The target is a bacterial SCP orthologue domain-containing protein from Actinomycetota, possibly just one domain of it. Its binding site combines an arginine-rich surface with a nonpolar stretch of proline, phenylalanine and valine.

Target sequence: MAPRQNADSAQTRDAVRAVEGWLRDDSRPAPSRTDLAAAVRLTARTLAAEAPGASVEVRIPPFVAVQCIAGPRHTRGTPPNVVEADPRTWLLLATGLLQVPDATTTGALRLSGSRAGEVAAWLPVVRLSDSDHT

Starting minibinder, 91 residues: RLSRLERLRIYYRLLIDLFADGFPGYARREGGRLRFEDASVSRAGILFVRFRAPLDARRRRRVREIADALDLVARFGDDPRIVFFAFKDDQ

This is the structural model for those sequences.
């Protein structure tokens, strides 16, 4: 079996754990730029590995953009399929603490193009253990 | 404090300066105008640019020089074709 993931699952979970307290409570001190960047990049890479393709681009400024999801590449003359979120919103979606419909309703997540919403089928990419039973 | 319009004008100047310095791939000339196809500004005011090819170390230094001249910071991520730009005081 050829590995499709470039990110170590344990490494990704550790990076998310380093920011989890802040994800659950935004009154806590924000994580360091290093911890935030690692969590964002590793979770975005996990999405790209699990849903490989070039039909949708996920942008989480200023840290990363990945392409994902099978189907045709964006072609000139059609709108690109873009998912954009700030780092905290992305990590909330990536961990399942926030759902795509709620994020789009509030404007925290921006979806452009007819296929951008397909990203919801591939979230979350990391499960948080303590919240599974409530 | 710069207004949103003032910030957008500075980003537009950056895109012109990069194009003039030979950084194609996010822009092409159509008649007498430049069209920016792979550049956009996020809701937080961060500029995203995708170049056609990975930037080597020389080009990364040049991007930083051009950005710094406009009081912008260039941030390079995992993909060596992508650069994010932000205002220095937004760090």
């Amino acid at each position: 079996m050829a590995p499709r993931q470039n990110a170590d699952s344990a490494q990704t979970r550790d990076a998310v754990r380093a920011v989890e307290g802040w994800l659950r409570d935004d009154s806590r001190p924000a994580p360091s730029r290093t911890d935030l960047a690692a969590a964002v990049r590793l979770t975005a890479r996990t999405l790209a590995a699990e849903a490989p393709g070039a039909s949708v681009e996920v942008r989480i400024p200023p840290f990363v953009a990945v392409q994902c999801i099978a189907g045709p590449r964006h072609t000139r003359g059609t709108p690109p399929n873009v998912v954009e979120a700030d780092p905290r919103t992305w990590l909330l979606l990536a961990t399942g603490l926030l759902q795509v419909p709620d994020a789009t309703t509030t404007g925290a997540l921006r979806l452009s193009g007819s296929r951008a919403g397909e990203v919801a089928a591939w979230l979350p990419v990391v499960r948080l253990s303590d919240s599974d039973h409530t | 404090r710069l207004s949103r319009l003032e910030r957008l004008r500075i980003y537009y100047r950056l895109l012109i300066d990069l194009f003039a310095d030979g950084f194609p791939g996010y822009a092409r000339r159509e008649g007498g105008r430049l069209r920016f196809e792979d550049a956009s500004v996020s809701r937080a005011g961060i500029l995203f640019v995708r170049f056609r090819a990975p930037l080597d170390a020389r080009r990364r230094r040049r991007v930083r020089e051009i950005a710094d001249a406009l009081d912008l910071v260039a941030r390079f991520g995992d993909d060596p074709r992508i650069v994010f730009f932000a205002f220095k005081d937004d760090q």

Every structure and every effect on binding described here comes from computation, not measurement. Each design alters the working design, meaning the best binder so far. Substituted residues always belong to the binder, and the partners they touch belong to the target.

The first design changes arginine 52 to aspartate and glycine 77 to proline, both in loops. Arg52 has no steady partner, while Gly77 grazes the target's Arg41 and Phe63. Which way does affinity shift?

Upward, by prediction, and both substitutions are kept. Asp52 forms a salt bridge with Arg76, and Pro77 brushes Phe63 and Val64. Charge pairing, a stiffer loop or both could explain the gain.

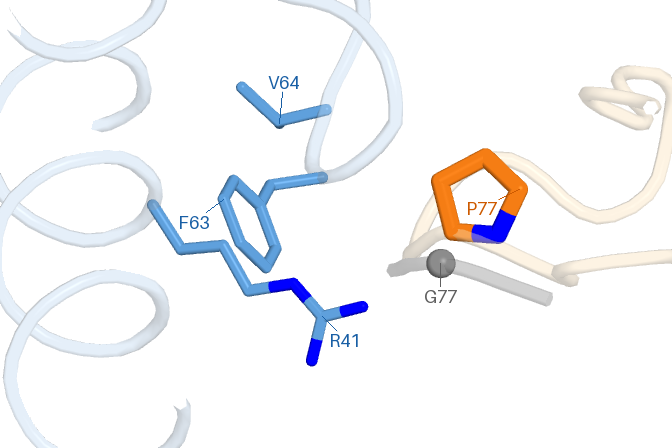
Glycine 77 to proline near Arg41, Phe63 and Val64, with the old residue gray, the new one orange and the target's residues blue. The close-ups each come from a single predicted structure, whose polar contacts are dashed; the discussion ignores those that don't recur across predictions.

Next come serine 40 to tyrosine and serine 42 to arginine, in strand 3. Ser40 hydrogen-bonds to Arg59, and Ser42 lightly touches Pro61 and Glu84. How does the interaction change?

It is predicted to weaken greatly, and no reliable binding arrangement emerges. The larger side chains may not fit where the serines sit.

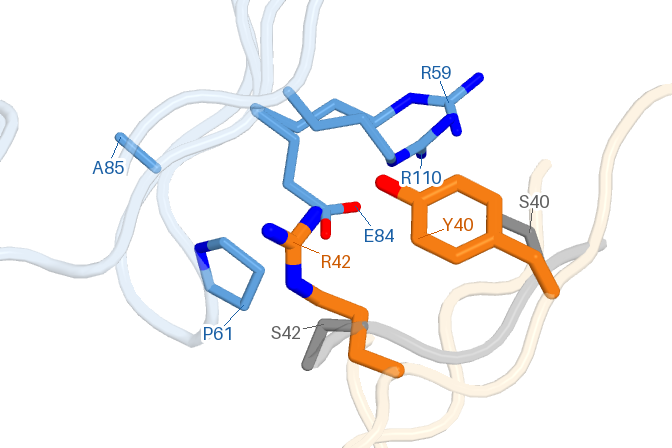
Serine 40 to tyrosine and serine 42 to arginine, overlaid on the earlier pose near target Arg59, Pro61 and Glu84.

Now pair alanine 27 to serine, at a strand 1 position without steady contacts, with serine 40 to methionine, which replaces Arg59's hydrogen-bond partner. Would you agree that this is a better binder?

The prediction disagrees: it binds far worse and cannot be placed with confidence. Both designs that enlarge Ser40 fare badly, suggesting a need for a small polar residue, though neither isolates it.

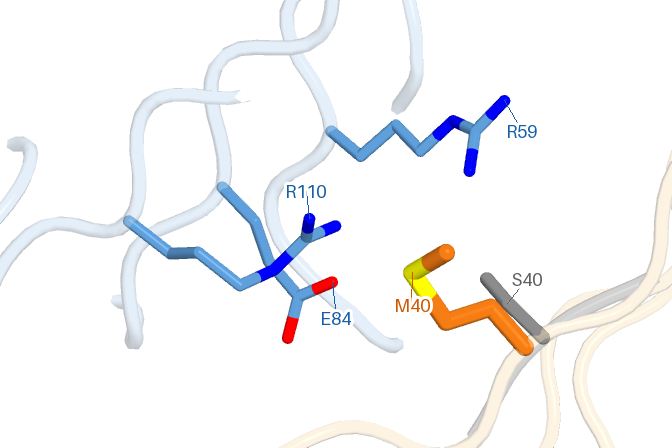
Serine 40 to methionine beside target Arg59, Glu84 and Arg110.

Consider aspartate 68 to alanine with proline 77 to glycine. Asp68, in helix 2, has no lasting target contact, while Pro77 brushes Phe63 and Val64. What do you expect relative to the working design?

Binding is expected to suffer. Ala68 gains no partner, and Gly77 only grazes Phe63, so losing the proline is the likelier cause.

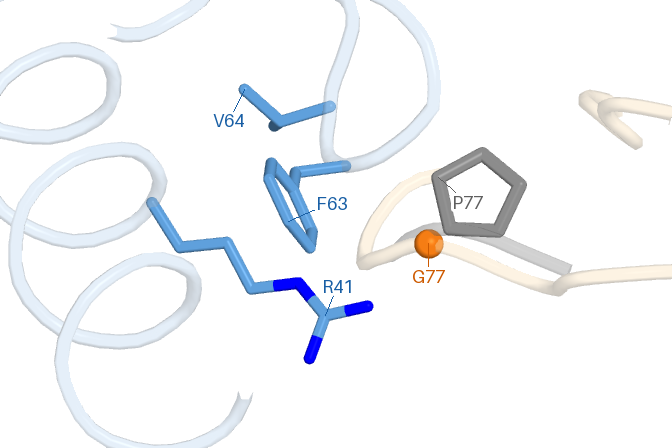
Proline 77 to glycine beside target Arg41, Phe63 and Val64.

In the same loop, Asp78 forms a salt bridge with Arg45, and Asp79 just reaches Ala65. Do aspartate 78 to threonine and aspartate 79 to alanine improve recognition?

No, predicted recognition worsens sharply, leaving the complex uncertain. Removing two negative charges probably costs both the salt bridge and broader attraction to this positive surface.

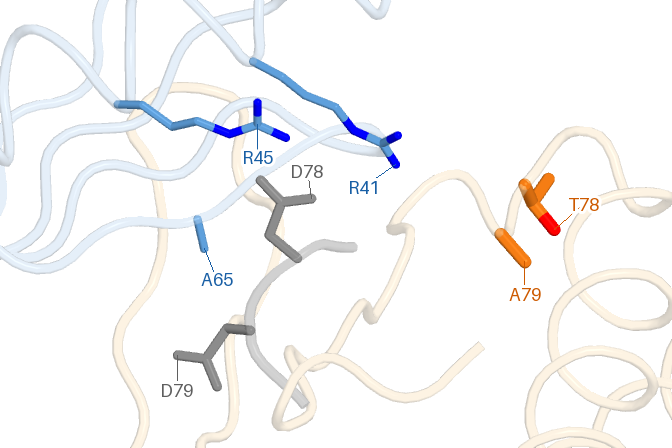
Aspartate 78 to threonine and aspartate 79 to alanine, overlaid on the earlier pose near target Arg41, Arg45 and Ala65.

The binder's loop residue Glu37 skims the target's Arg76 and Gly77, while Phe84, in strand 6, rests against Pro61, Pro62 and Val64. Where do glutamate 37 to serine and phenylalanine 84 to valine move affinity?

Steeply downward in the prediction, with no dependable pose. Valine is probably too short to cover the ring's patch, although the other substitution may contribute.

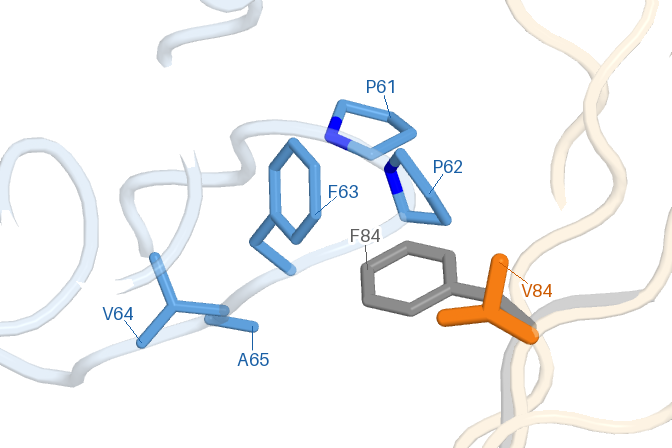
Phenylalanine 84 to valine, overlaid on the earlier pose near target Pro61, Pro62 and Val64.

Ile46, in strand 4, shares the target's Pro61 and Pro62 with Phe84. How do isoleucine 46 to valine and phenylalanine 84 to leucine alter the interaction?

The modelled interaction is greatly diminished, and the binder finds no convincing placement. Both replacements remain nonpolar, which suggests that size and shape matter here too.

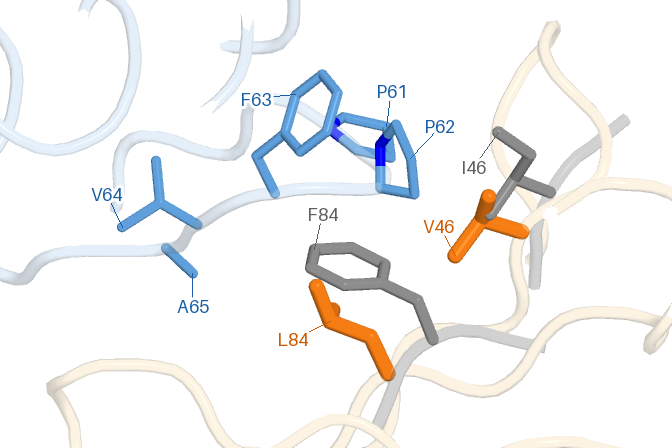
Isoleucine 46 to valine and phenylalanine 84 to leucine beside target Pro61, Pro62 and Val64.

Take two loop substitutions, aspartate 38 to valine and aspartate 52 to tryptophan. Asp38 grazes His74, and Asp52 pairs with Arg76. Would a claim of better binding hold?

No, computed binding is worse. Val38 barely reaches Arg59, Trp52 has no steady partner, and the binder's Ser40 loses its hydrogen bond to Arg59. Nonpolar groups seem a poor exchange for acids near these arginines.

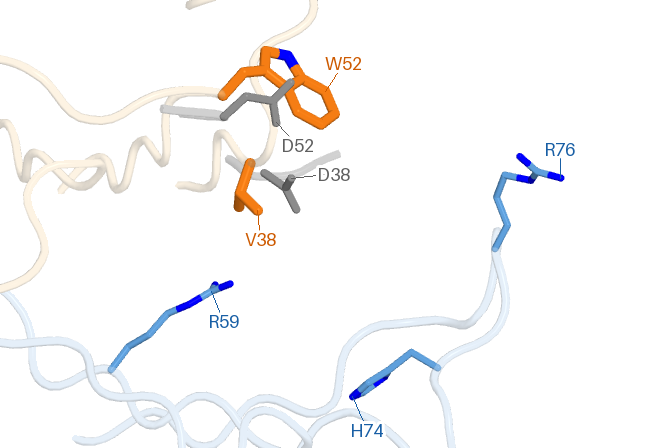
Aspartate 38 to valine and aspartate 52 to tryptophan near target Arg59, His74 and Arg76.

The working design still carries only Asp52 and Pro77 as changes. Its Glu37 skims the target's Arg76 and Gly77, and its Arg75, in strand 5, lies near the similarly charged Arg33. Do glutamate 37 to tryptophan and arginine 75 to phenylalanine improve recognition?

Yes, predicted recognition improves, and both are carried forward. Trp37 lies against Arg76, and Phe75 against Pro62. Relief of charge repulsion and added packing are both plausible, but their shares cannot be separated.

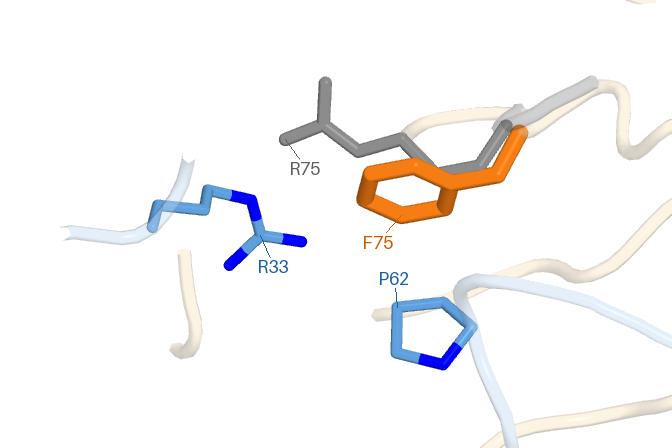
Arginine 75 to phenylalanine beside target Arg33 and Pro62.

In this new working design, Pro77 sits against Val64. In which direction does proline 77 to glycine, alone, shift affinity?

Predicted affinity drops. Gly77 makes only a glancing contact with Phe63. This isolates the proline's value, which probably comes from nonpolar contact and a restrained loop.

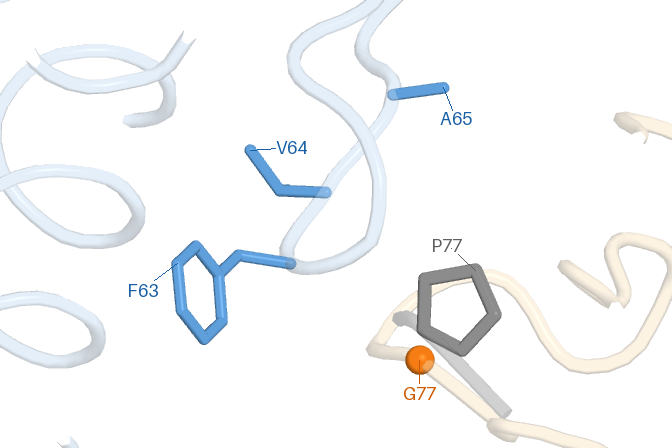
Proline 77 to glycine beside target Phe63, Val64 and Ala65.

Phe48, in strand 4, lies across Glu57 and Arg59, while Pro77 meets Val64. What do phenylalanine 48 to glutamate and proline 77 to serine do to the interaction?

They are predicted to diminish it severely, and no trustworthy complex forms. Beyond the lost proline, glutamate gives up a broad ring and may be repelled by Glu57.

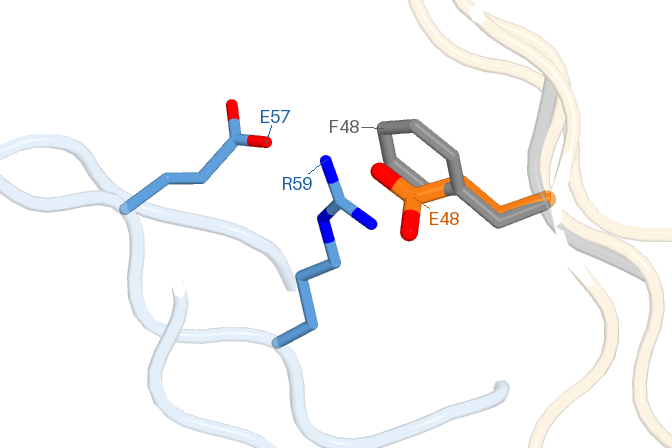
Phenylalanine 48 to glutamate, overlaid on the earlier pose near target Glu57 and Arg59.

Asp38 now forms a salt bridge with Arg76, and Phe84 still covers Pro61, Pro62 and Val64. Would you agree that aspartate 38 to glutamate with phenylalanine 84 to lysine makes a better binder?

The prediction says far worse, with no settled pose. The first substitution preserves charge, so suspicion falls on placing lysine against a nonpolar patch.

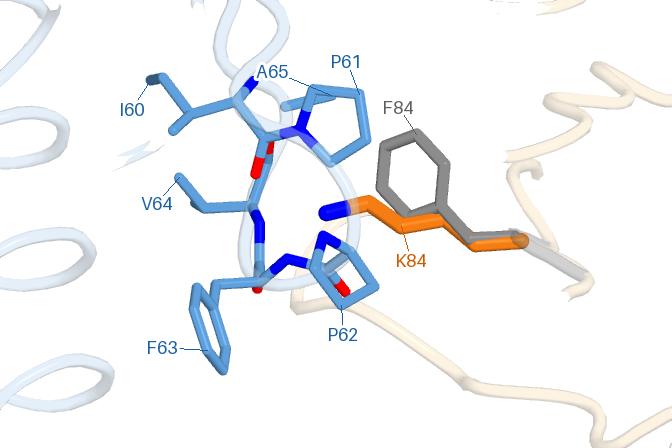
Phenylalanine 84 to lysine, overlaid on the earlier pose near target Pro61, Pro62 and Val64.

At the binder's C-terminus, Gln91 hydrogen-bonds to Arg33. What outcome do you expect from glutamine 91 to tryptophan?

Expected binding is comparable, so the working design stays. Trp91 makes a backbone hydrogen bond with Arg33 and leans on Arg33, Pro62 and Phe63. These added contacts do not explain the lack of gain.

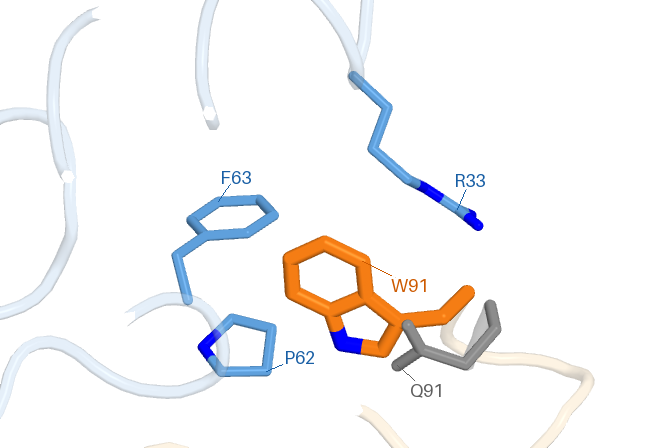
Glutamine 91 to tryptophan beside target Arg33, Pro62 and Phe63.

The loop residue Gly25 makes a backbone hydrogen bond with Arg76, and Asp78 pairs with Arg45. Do glycine 25 to glutamate and aspartate 78 to tryptophan improve recognition?

No, modelled recognition is much worse. Glu25 has no steady contact, Trp78 presses against Arg45 and Val66, and the binder's Pro77 loses its packing on Val64. The bulky ring may disturb its loop while sacrificing the salt bridge, though its effect is not isolated.

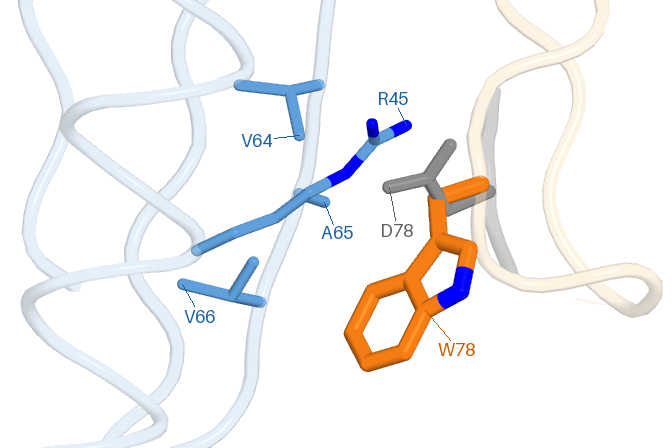
Aspartate 78 to tryptophan beside target Arg45, Val64 and Val66.

Try glycine 25 to leucine alone, again replacing the residue whose backbone bonds to Arg76. Which way does affinity go?

Predicted affinity rises, and Leu25 is kept. Yet it has no steady target contact, and the binder's Trp37 no longer rests on Arg76. The contacts do not explain this gain.

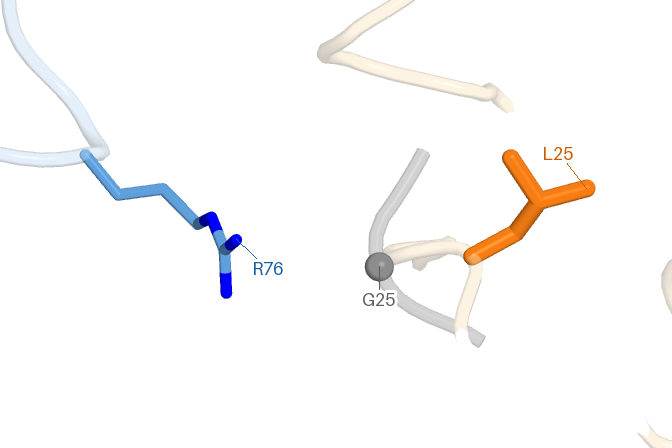
Glycine 25 to leucine near target Arg76.

The binder's loop residue Arg43 hydrogen-bonds to the backbone of Gly107, and Ile46 sits on Pro61 and Pro62. How do arginine 43 to proline and isoleucine 46 to lysine affect the interaction?

The computed interaction is much weaker. Pro43 contacts Arg110 but loses the hydrogen bond, Lys46 retains only Pro61, and the binder's Pro77 comes off Val64. Losing a polar anchor while bringing charge to the prolines probably loosens the fit.

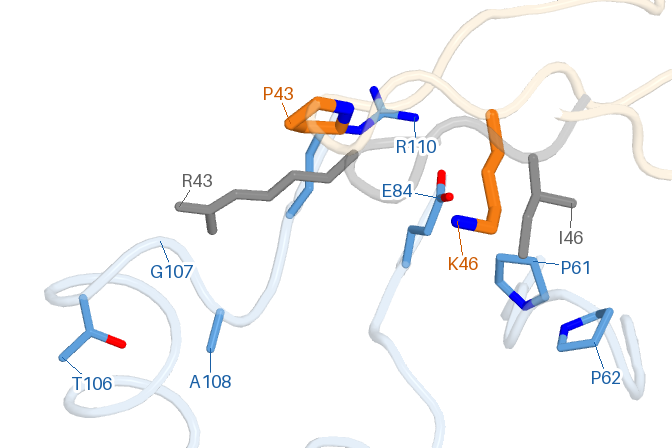
Arginine 43 to proline and isoleucine 46 to lysine near target Pro61, Pro62, Gly107 and Arg110.

Phe48 covers Glu57 and Arg59, and Phe84 covers Pro61, Pro62 and Val64. Is it fair to claim that phenylalanine 48 to histidine with phenylalanine 84 to asparagine binds better?

No, it is predicted to bind far worse, with no reliable placement. Smaller, more polar side chains probably cannot replace the two broad nonpolar faces.

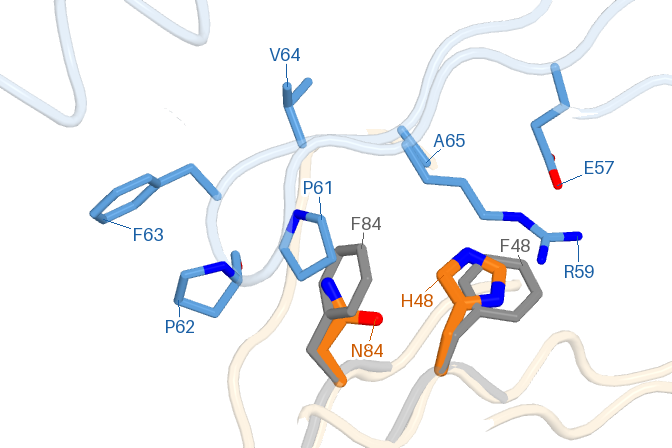
Phenylalanine 48 to histidine and phenylalanine 84 to asparagine, overlaid on the earlier pose near target Glu57, Arg59, Pro61, Pro62 and Val64.

The best design overall carries Leu25, Trp37, Asp52, Phe75 and Pro77. It is predicted to bind far better than the starting binder, through a confidently modelled interface.

Final sequence: RLSRLERLRIYYRLLIDLFADGFPLYARREGGRLRFWDASVSRAGILFVRFDAPLDARRRRRVREIADALDLVAFFPDDPRIVFFAFKDDQ

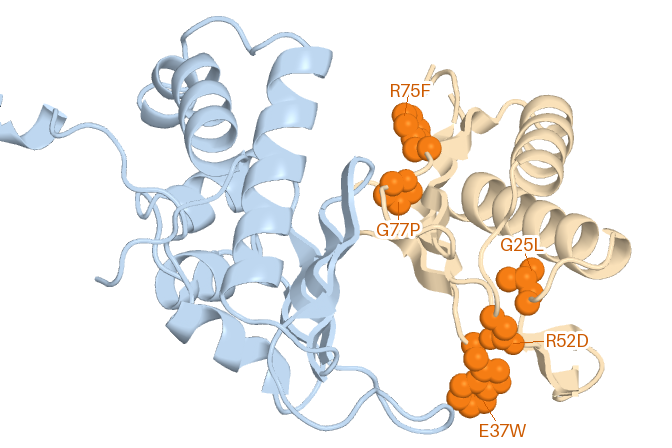
The final complex, with the target pale blue, the binder pale orange and side chains that differ from the start as orange spheres.

The predictions favor a binder that covers the target's Pro61, Pro62 and Val64 with well-fitted nonpolar residues: isoleucine at 46, phenylalanines at 75 and 84, and proline at 77. Around this patch they favor acids facing arginines, with Asp38 and Asp52 meeting Arg76, against which the binder's Tyr26 also rests, and Asp78 meeting Arg45. Along the target's strand, the binder's Phe48 covers Glu57 and Arg59, its Arg50 pairs with Glu57, and its small Ser40 hydrogen-bonds to Arg59. The binder's Arg43 adds a hydrogen bond to Gly107, and leucine is preferred to glycine at 25 for reasons that remain unclear.

Although most substitutions come in pairs, the predictions argue against shrinking the nonpolar residues or making them polar, enlarging Ser40, replacing Pro77 with glycine, or removing the acids that pair with the target's arginines.